Mutating an Antibody Fv Against a Bacillales ATP-Binding Cassette Protein

The target was an ATP-binding cassette domain-containing protein from Bacillales, possibly a single domain of it: HKTIEDNVAFGLKMQKVGKKKRLNAARSMLDHVGLSGFGRRFPEELSGGQQQRVALARALVANPRVLLMDEPFSALDKKKKKQR

The starting Fv, numbered sequentially along each chain, was: VH: EVQLQESGPSLVKPSQTLSLTCSVTGDSITSHAWSWIRKFPGNKLEYMGYIDVDGGTDYHPSLKSRISITRDTSKNQYYLQLNSVTTEDTATYYCASNSGSVWGAGTTVTVSS VL: DIVLTQSPATLSVTPGDSVSLSCRASQSIDGYLHWYQQKSHESPRLLIKYAETLESGIPSRFSGSGSGTDFTLSINSVETEDFGMYFCQQTNSLPYTFGGGTKLEIK

Here is the predicted structure of the unmutated complex.
Amino acid sequence: HKTIEDNVAFGLKMQKVGKKKRLNAARSMLDHVGLSGFGRRFPEELSGGQQQRVALARALVANPRVLLMDEPFSALDKKKKKQR
Amino acid sequence: EVQLQESGPSLVKPSQTLSLTCSVTGDSITSHAWSWIRKFPGNKLEYMGYIDVDGGTDYHPSLKSRISITRDTSKNQYYLQLNSVTTEDTATYYCASNSGSVWGAGTTVTVSS
Amino acid sequence: DIVLTQSPATLSVTPGDSVSLSCRASQSIDGYLHWYQQKSHESPRLLIKYAETLESGIPSRFSGSGSGTDFTLSINSVETEDFGMYFCQQTNSLPYTFGGGTKLEIK
Repeated sequence: HKTIEDNVAFGLKMQKVGKKKRLNAARSMLDHVGLSGFGRRFPEELSGGQQQRVALARALVANPRVLLMDEPFSALDKKKKKQR
Repeated sequence: EVQLQESGPSLVKPSQTLSLTCSVTGDSITSHAWSWIRKFPGNKLEYMGYIDVDGGTDYHPSLKSRISITRDTSKNQYYLQLNSVTTEDTATYYCASNSGSVWGAGTTVTVSS
Repeated sequence: DIVLTQSPATLSVTPGDSVSLSCRASQSIDGYLHWYQQKSHESPRLLIKYAETLESGIPSRFSGSGSGTDFTLSINSVETEDFGMYFCQQTNSLPYTFGGGTKLEIK
């Protein structure tokens, strides 16, 4: 029952990052993966492709170096195969 | 550096369809969501809608019956179509990334006989 | 639709003054509030995202605060290039909406 932004911020919460800071990082990362404005939605409201982008945002939010790479987003679009 | 540029007519007659193009350079249009915003005389801004990374759209409810936002990924462009315009659609039209980080310069469209 | 009410409508100041601009939402928008500047004959420029995060390239004299329904944009020591219109925008729920704006003008 967690929102998308809560899911993306979870790793930062475990690292004891404050609520405002971790949610802002999650929201900015959701913007990066093309889900601008989706942070308040629940996972059940998203398509499979959108859920894959959430998973990418969750992985990237704890690694600032990867935030500078646009290729992960393009690669995600190209790898829209059923891979679960 | 991402850049956006609007193009299209500056004058449209009432009851016609307003068609605008946003050309995107410096990034692929499939990497982000992209929006159209307009500014009316009197400095009122209205968010019209967006097209997401999957090509899905969401529109302002008051415009839903006459608006269409589409894209052509091979041209790296996205489009606004607004049907059945009236003088109340006179505005400066902007394309922008949906996050608001990047905006086009805007194009003024006058709807007049 | 969520209504954003900006106050004051016009704020007249002398360069060097510090000012605060208010944006009030008709219902909670959490931290989904963004601030834009728009000068004459220019497109909007994002200053603050998610209530308090400074956009890259924006001078640190700009800051934002607030959560829920009450939000503030602060400009510490206004410079001559800061005069113009300021708009808040909510992206908590569709349709996204803008406030009516505050005009920051030279006294």

All structures and binding outcomes below were estimated by computation, and none was measured.

The first design carried heavy Asp54→Val, at a CDR-H2 position that grazed target Ser47 and Gln50. Our model suggested that this hindered recognition of the target, and the starting Fv remained the parent. Valine packed against Gln50, but a hydrocarbon side chain probably suited these polar neighbors less well.

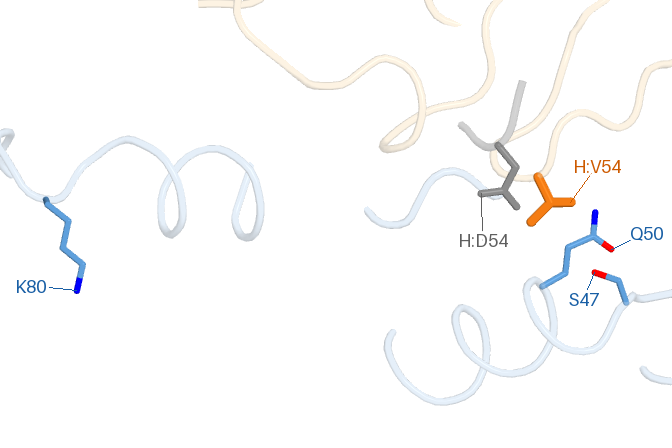
Heavy Asp54→Val near target Ser47, Gln50 and Lys80, with the old side chain gray, the new one orange and target residues blue. Only one of the repeated predictions is pictured each time, with dashes for its possible hydrogen bonds; the discussion ignores those that don't recur across predictions.

The next design combined heavy Asp52→Glu, light Tyr32→Arg and light Thr91→Gln. Asp52 and Thr91 had only brushed target Gln50 and Gly37, respectively, while Tyr32 hydrogen-bonded to target Glu5 and packed against Glu5, Arg27 and Arg40. Under these mutations, predicted affinity hardly moved, and the parent was kept. Glu52 hydrogen-bonded to Gln50 and packed on target Phe38. Arg32 formed a salt bridge with Glu5 but lay close to both target arginines, so attraction and repulsion may have canceled.

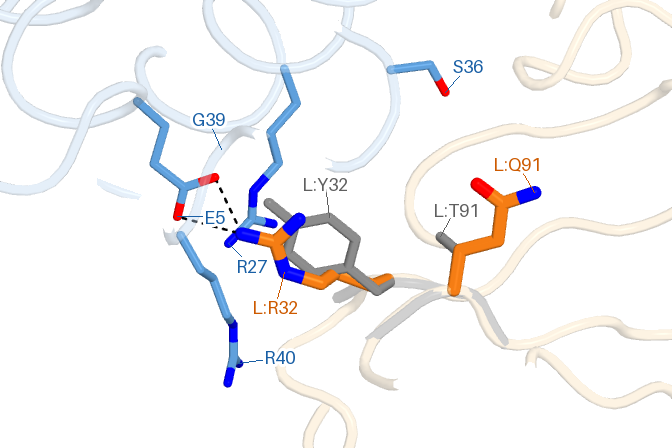
Light Tyr32→Arg and Thr91→Gln near target Glu5, Arg27, Ser36 and Arg40, with the old binder overlaid on the new pose.

Light Tyr50→Trp, Glu52→Asp and Tyr96→Val were tried together. Tyr50 had rested on target Arg27 and Asp31, hydrogen-bonding to the latter; Glu52 formed a salt bridge with target Lys20, and Tyr96 skimmed target Ser36 and Gly37. All told, this variant was predicted to bind far more weakly and was discarded. It could not be placed reliably on the target, leaving no contacts to explain the loss.

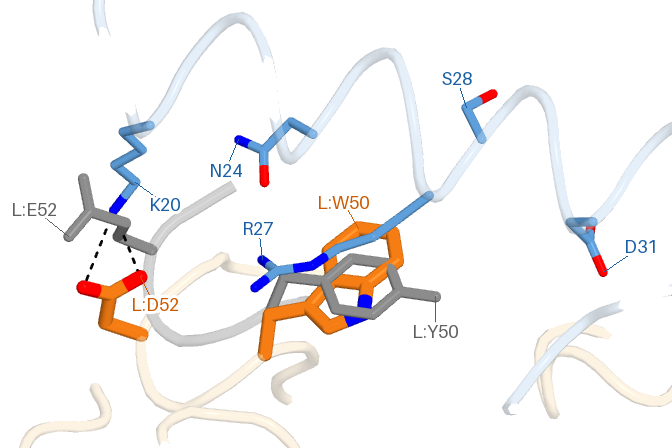
Light Tyr50→Trp and Glu52→Asp near target Lys20, Asn24, Arg27 and Asp31.

Light Gly31→Glu added a side chain in CDR-L1, where glycine had scarcely met target Arg27. The model indicated poorer recognition, so the parent stood. Glu31 packed on target Lys20 and formed a salt bridge with Arg27, but light Asp30 lost its own bridge to that arginine. The neighboring carboxylates apparently competed for one partner.

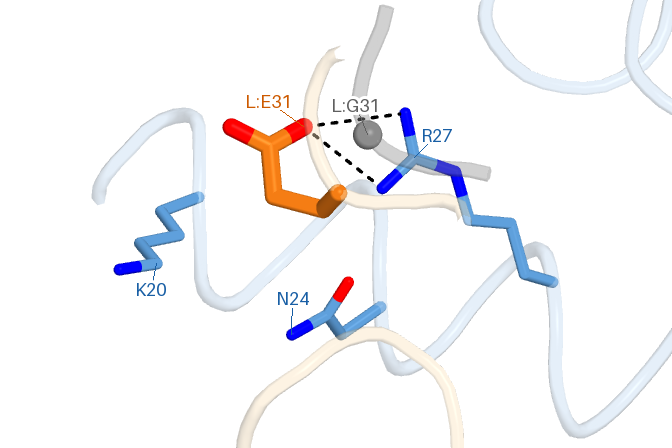
Light Gly31→Glu near target Lys20, Asn24 and Arg27.

Light Tyr32→Trp enlarged the ring that lay against target Glu5, Arg27 and Arg40. Under this mutation, computed affinity moved downward, and tyrosine was retained. Tryptophan packed on both arginines and target Gly39 but no longer engaged Glu5, suggesting that a polar contact with this glutamate mattered more than ring size.

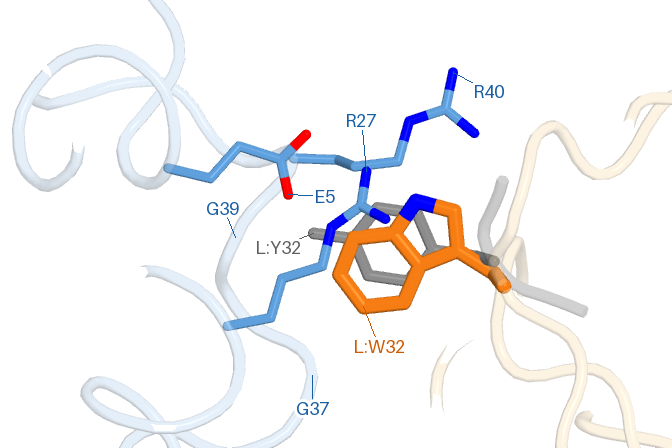
Light Tyr32→Trp near target Glu5, Arg27, Gly39 and Arg40.

Another design joined heavy Ser99→Gly with light Asp30→Asn and Thr53→Ala. Ser99 had packed on target Asp31, and Thr53 hydrogen-bonded to target Asn24. Asp30 formed salt bridges with target Arg27 and Arg40, although it sat near the like-charged Glu5. Overall, the variant was expected to bind more weakly and was dropped. Asn30 still touched both arginines, but the salt bridges and the Ser99 and Thr53 contacts just described were gone. New contacts, including a salt bridge from light Lys49 to Asp31, apparently did not compensate.

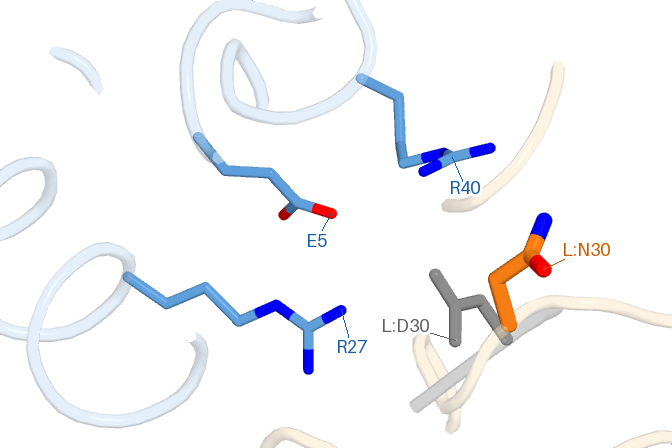
Light Asp30→Asn near target Glu5, Arg27 and Arg40.

Light Glu52→Trp replaced the CDR-L2 residue that packed against target Lys20 and paired with its charge. Our model suggested that this enhanced recognition, and the design became the parent. Tryptophan spread across target Lys20, Lys21 and Asn24. Lysines have long hydrocarbon stems, and covering them was probably worth more than an exposed salt bridge.

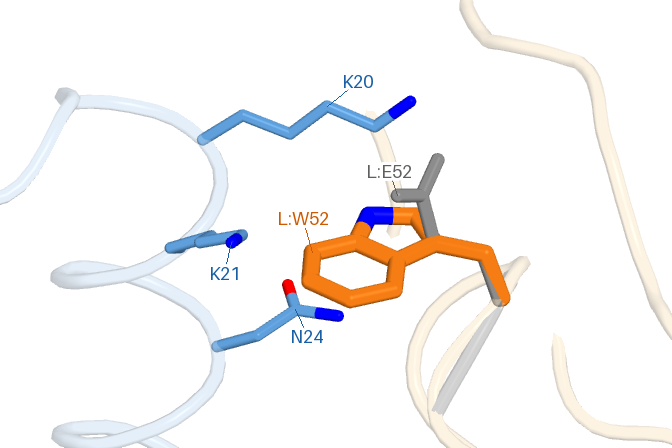
Light Glu52→Trp near target Lys20, Lys21 and Asn24, with the old binder overlaid on the new pose.

Light Asn92→Tyr altered a CDR-L3 residue that, in this parent, only grazed target Arg40. With this mutation, predicted affinity moved upward, and it was carried forward. Tyr92 packed against Arg40 and hydrogen-bonded to it, including through the backbone. Aromatic rings pair well with arginine, which may have outweighed the loss of light Asp30's salt bridge to Arg40.

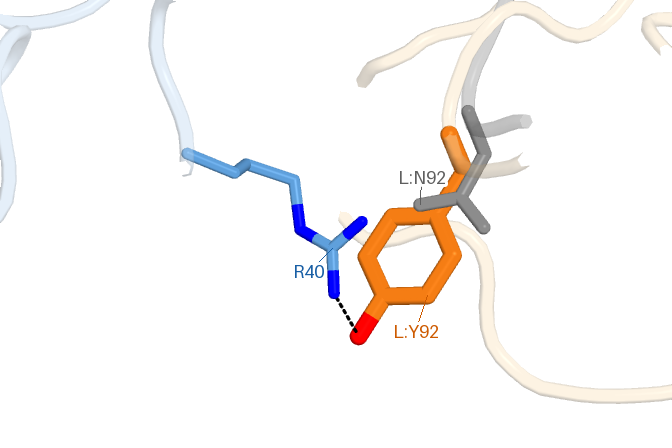
Light Asn92→Tyr beside target Arg40.

Heavy Ala33→Gly, Tyr50→Gly and Gly56→Lys came next. Ala33 had brushed target Gly34, Tyr50 hydrogen-bonded to target Arg41, and Gly56 had no lasting contact. All told, the variant was predicted to bind more strongly and became the parent. None of the new residues gained a contact, and heavy Asn98 lost a hydrogen bond to target Ser36. However, heavy His32 now packed on Gly34, and light Asp30 made a backbone hydrogen bond with target Arg27. Removing bulk may have let the Fv settle differently, though no single mutation could be credited.

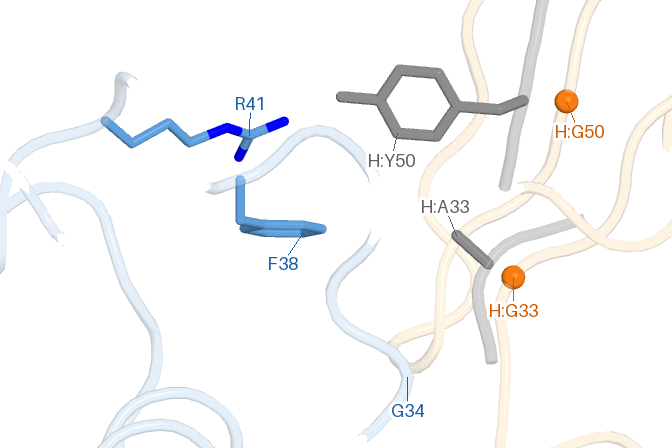
Heavy Tyr50→Gly and Ala33→Gly near target Gly34, Phe38 and Arg41.

Light Tyr32→Phe, Trp52→Thr and Tyr92→Asn changed the aromatics that met, in turn, target Glu5, Arg27 and Arg40; Lys20, Lys21 and Asn24; and Arg40. The model pointed to much poorer recognition, and the parent was kept. Phe32 still packed on the arginines but, lacking a hydroxyl, lost the hydrogen bonds to Glu5 and Arg27. Thr52 and Asn92 hydrogen-bonded to Asn24 and Arg40, respectively, without the former packing. These losses probably added together.

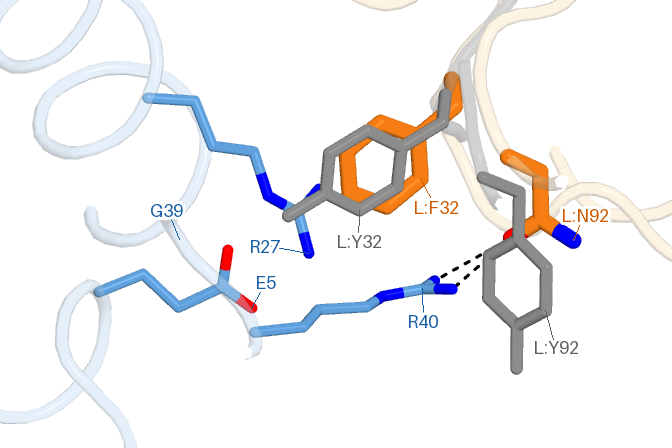
Light Tyr32→Phe and Tyr92→Asn near target Glu5, Arg27, Gly39 and Arg40.

Heavy Ser31→Ile and Asp54→Val were combined with light Tyr92→Thr. Ser31 had made a backbone hydrogen bond with target Arg53, Asp54 now hydrogen-bonded to target Ser47 and Gln50, and Tyr92 lay against target Arg40. Under these mutations, computed affinity fell steeply, and none was adopted. Ile31 kept the backbone bond and reached target Asp77, but Val54 and Thr92 made only faint contact. The Fv shifted, losing its packing on target Gly34, plausibly because anchors on both chains had weakened.

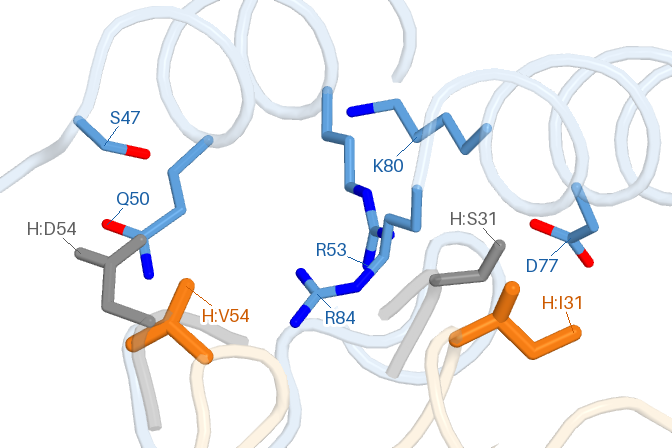
Heavy Ser31→Ile and Asp54→Val near target Ser47, Gln50, Arg53 and Asp77.

Heavy Asn98→Arg lengthened a CDR-H3 side chain that skimmed target Ser36. On balance, the variant was expected to bind no differently, and the parent stayed. Arginine packed on Ser36 but found no charged partner, so the added contact seemed to offer little.

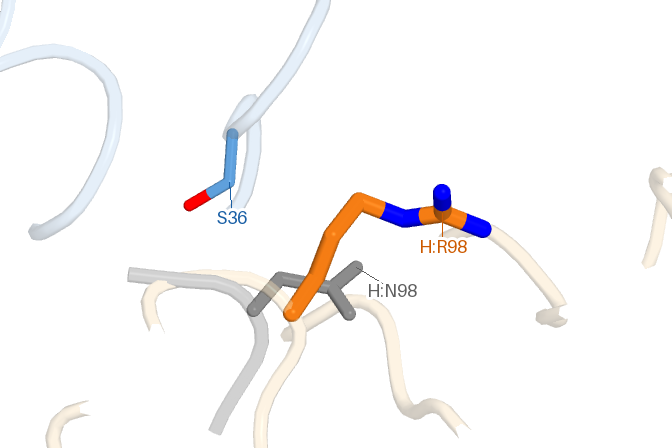
Heavy Asn98→Arg beside target Ser36.

Light Tyr92→Trp exchanged the ring that packed on and hydrogen-bonded to target Arg40. Our model suggested that recognition was essentially unaffected, and tyrosine remained. Tryptophan preserved the packing and backbone hydrogen bond but not the side-chain bond, implying that the aromatic face mattered more than the hydroxyl here.

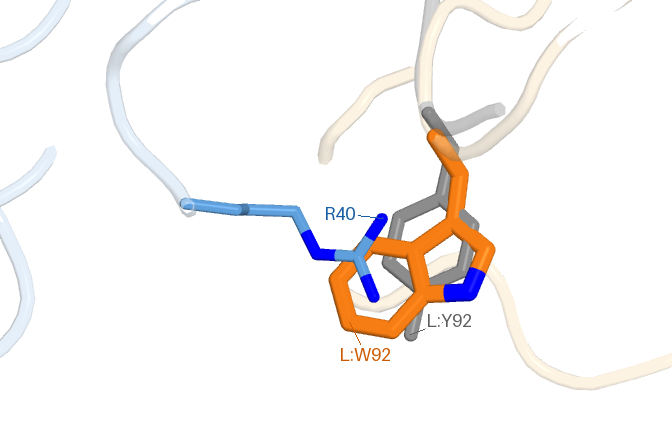
Light Tyr92→Trp beside target Arg40.

In heavy Ser31→Leu, His32→Asp and Asp58→Ser, the replaced residues had, respectively, made a backbone hydrogen bond with target Arg53, packed on target Gly34, and had no steady partner. Under these mutations, predicted affinity stayed about level, and the parent was unchanged. Leu31 kept the backbone bond, which needs no particular side chain, and Ser58 remained unengaged. Asp32 only grazed target Asp31 and Gly34, suggesting that the histidine's packing was dispensable in this combination.

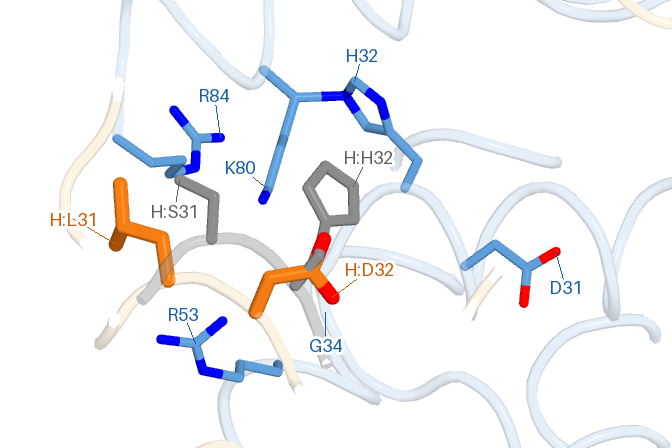
Heavy Ser31→Leu and His32→Asp near target Asp31, His32, Gly34 and Arg53.

Heavy Asn98→Tyr accompanied light Tyr50→Glu and Ser93→Asp. Asn98 had brushed target Ser36 and Ser93 had no stable contact, whereas Tyr50 packed on target Arg27 and Asp31 and hydrogen-bonded to Asn24 and Asp31. All told, the variant was predicted to bind far more weakly and was set aside. No dependable bound structure emerged. A glutamate beside Asp31 could have been repelled, but this remained conjecture.

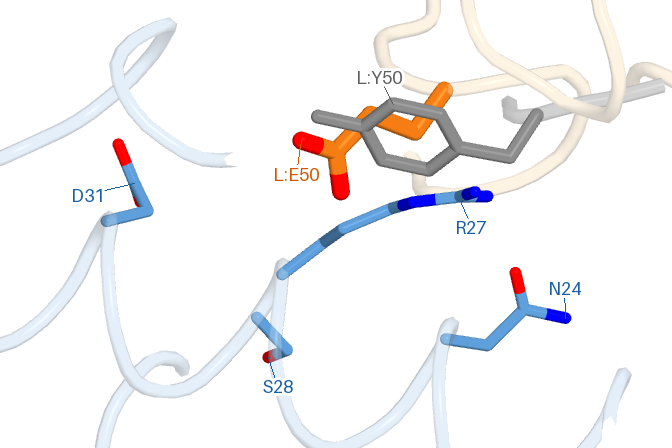
Light Tyr50→Glu near target Asn24, Arg27, Ser28 and Asp31.

Heavy Asp27→Glu lengthened a CDR-H1 residue that had no persistent target contact. The model indicated no appreciable effect on recognition, and the parent was kept. Glutamate likewise found no partner, probably lying too far from the target to matter.

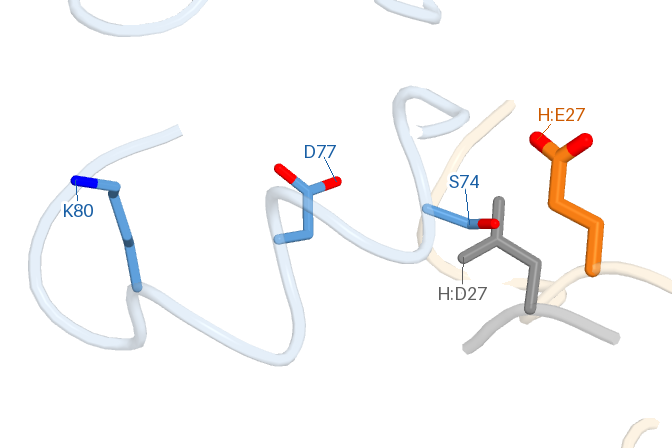
Heavy Asp27→Glu with target Ser74, Asp77 and Lys80.

The best design therefore carried light Glu52→Trp and Asn92→Tyr with heavy Ala33→Gly, Tyr50→Gly and Gly56→Lys. It had a confidently modeled interface and was predicted to bind far better than the starting Fv: VH: EVQLQESGPSLVKPSQTLSLTCSVTGDSITSHGWSWIRKFPGNKLEYMGGIDVDGKTDYHPSLKSRISITRDTSKNQYYLQLNSVTTEDTATYYCASNSGSVWGAGTTVTVSS VL: DIVLTQSPATLSVTPGDSVSLSCRASQSIDGYLHWYQQKSHESPRLLIKYAWTLESGIPSRFSGSGSGTDFTLSINSVETEDFGMYFCQQTYSLPYTFGGGTKLEIK

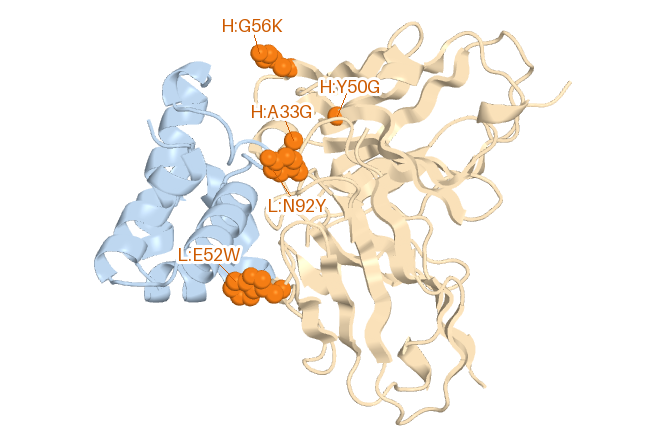
The final complex, with the target pale blue, the binder pale orange and side chains differing from the start as orange spheres.

The predictions favored light-chain aromatics laid against the target's long, basic side chains: tryptophan at 52 over Lys20 and Lys21, and tyrosine or tryptophan at 92 against Arg40. Light 32 appeared to need both packing on the arginines and a polar group reaching target Glu5, as tyrosine provided. Light Tyr50, on target Arg27 and Asp31, seemed worth preserving, although it was only ever replaced alongside other residues. The same held for light Asp30 at Arg27 and light Thr53 at Asn24.

On the heavy chain, the predictions favored aspartate at 54 facing target Ser47 and Gln50, with Val53 packed on target Gly34 and Arg53, and the Thr30 and Ser31 backbone bonded to Arg53. Glycines at heavy 33 and 50 and lysine at 56 were favored only as a set. The changes to avoid were valine at heavy 54, a competing acid beside light Asp30, loss of light 32's contact with Glu5, and small side chains in place of the aromatics at light 52 and 92.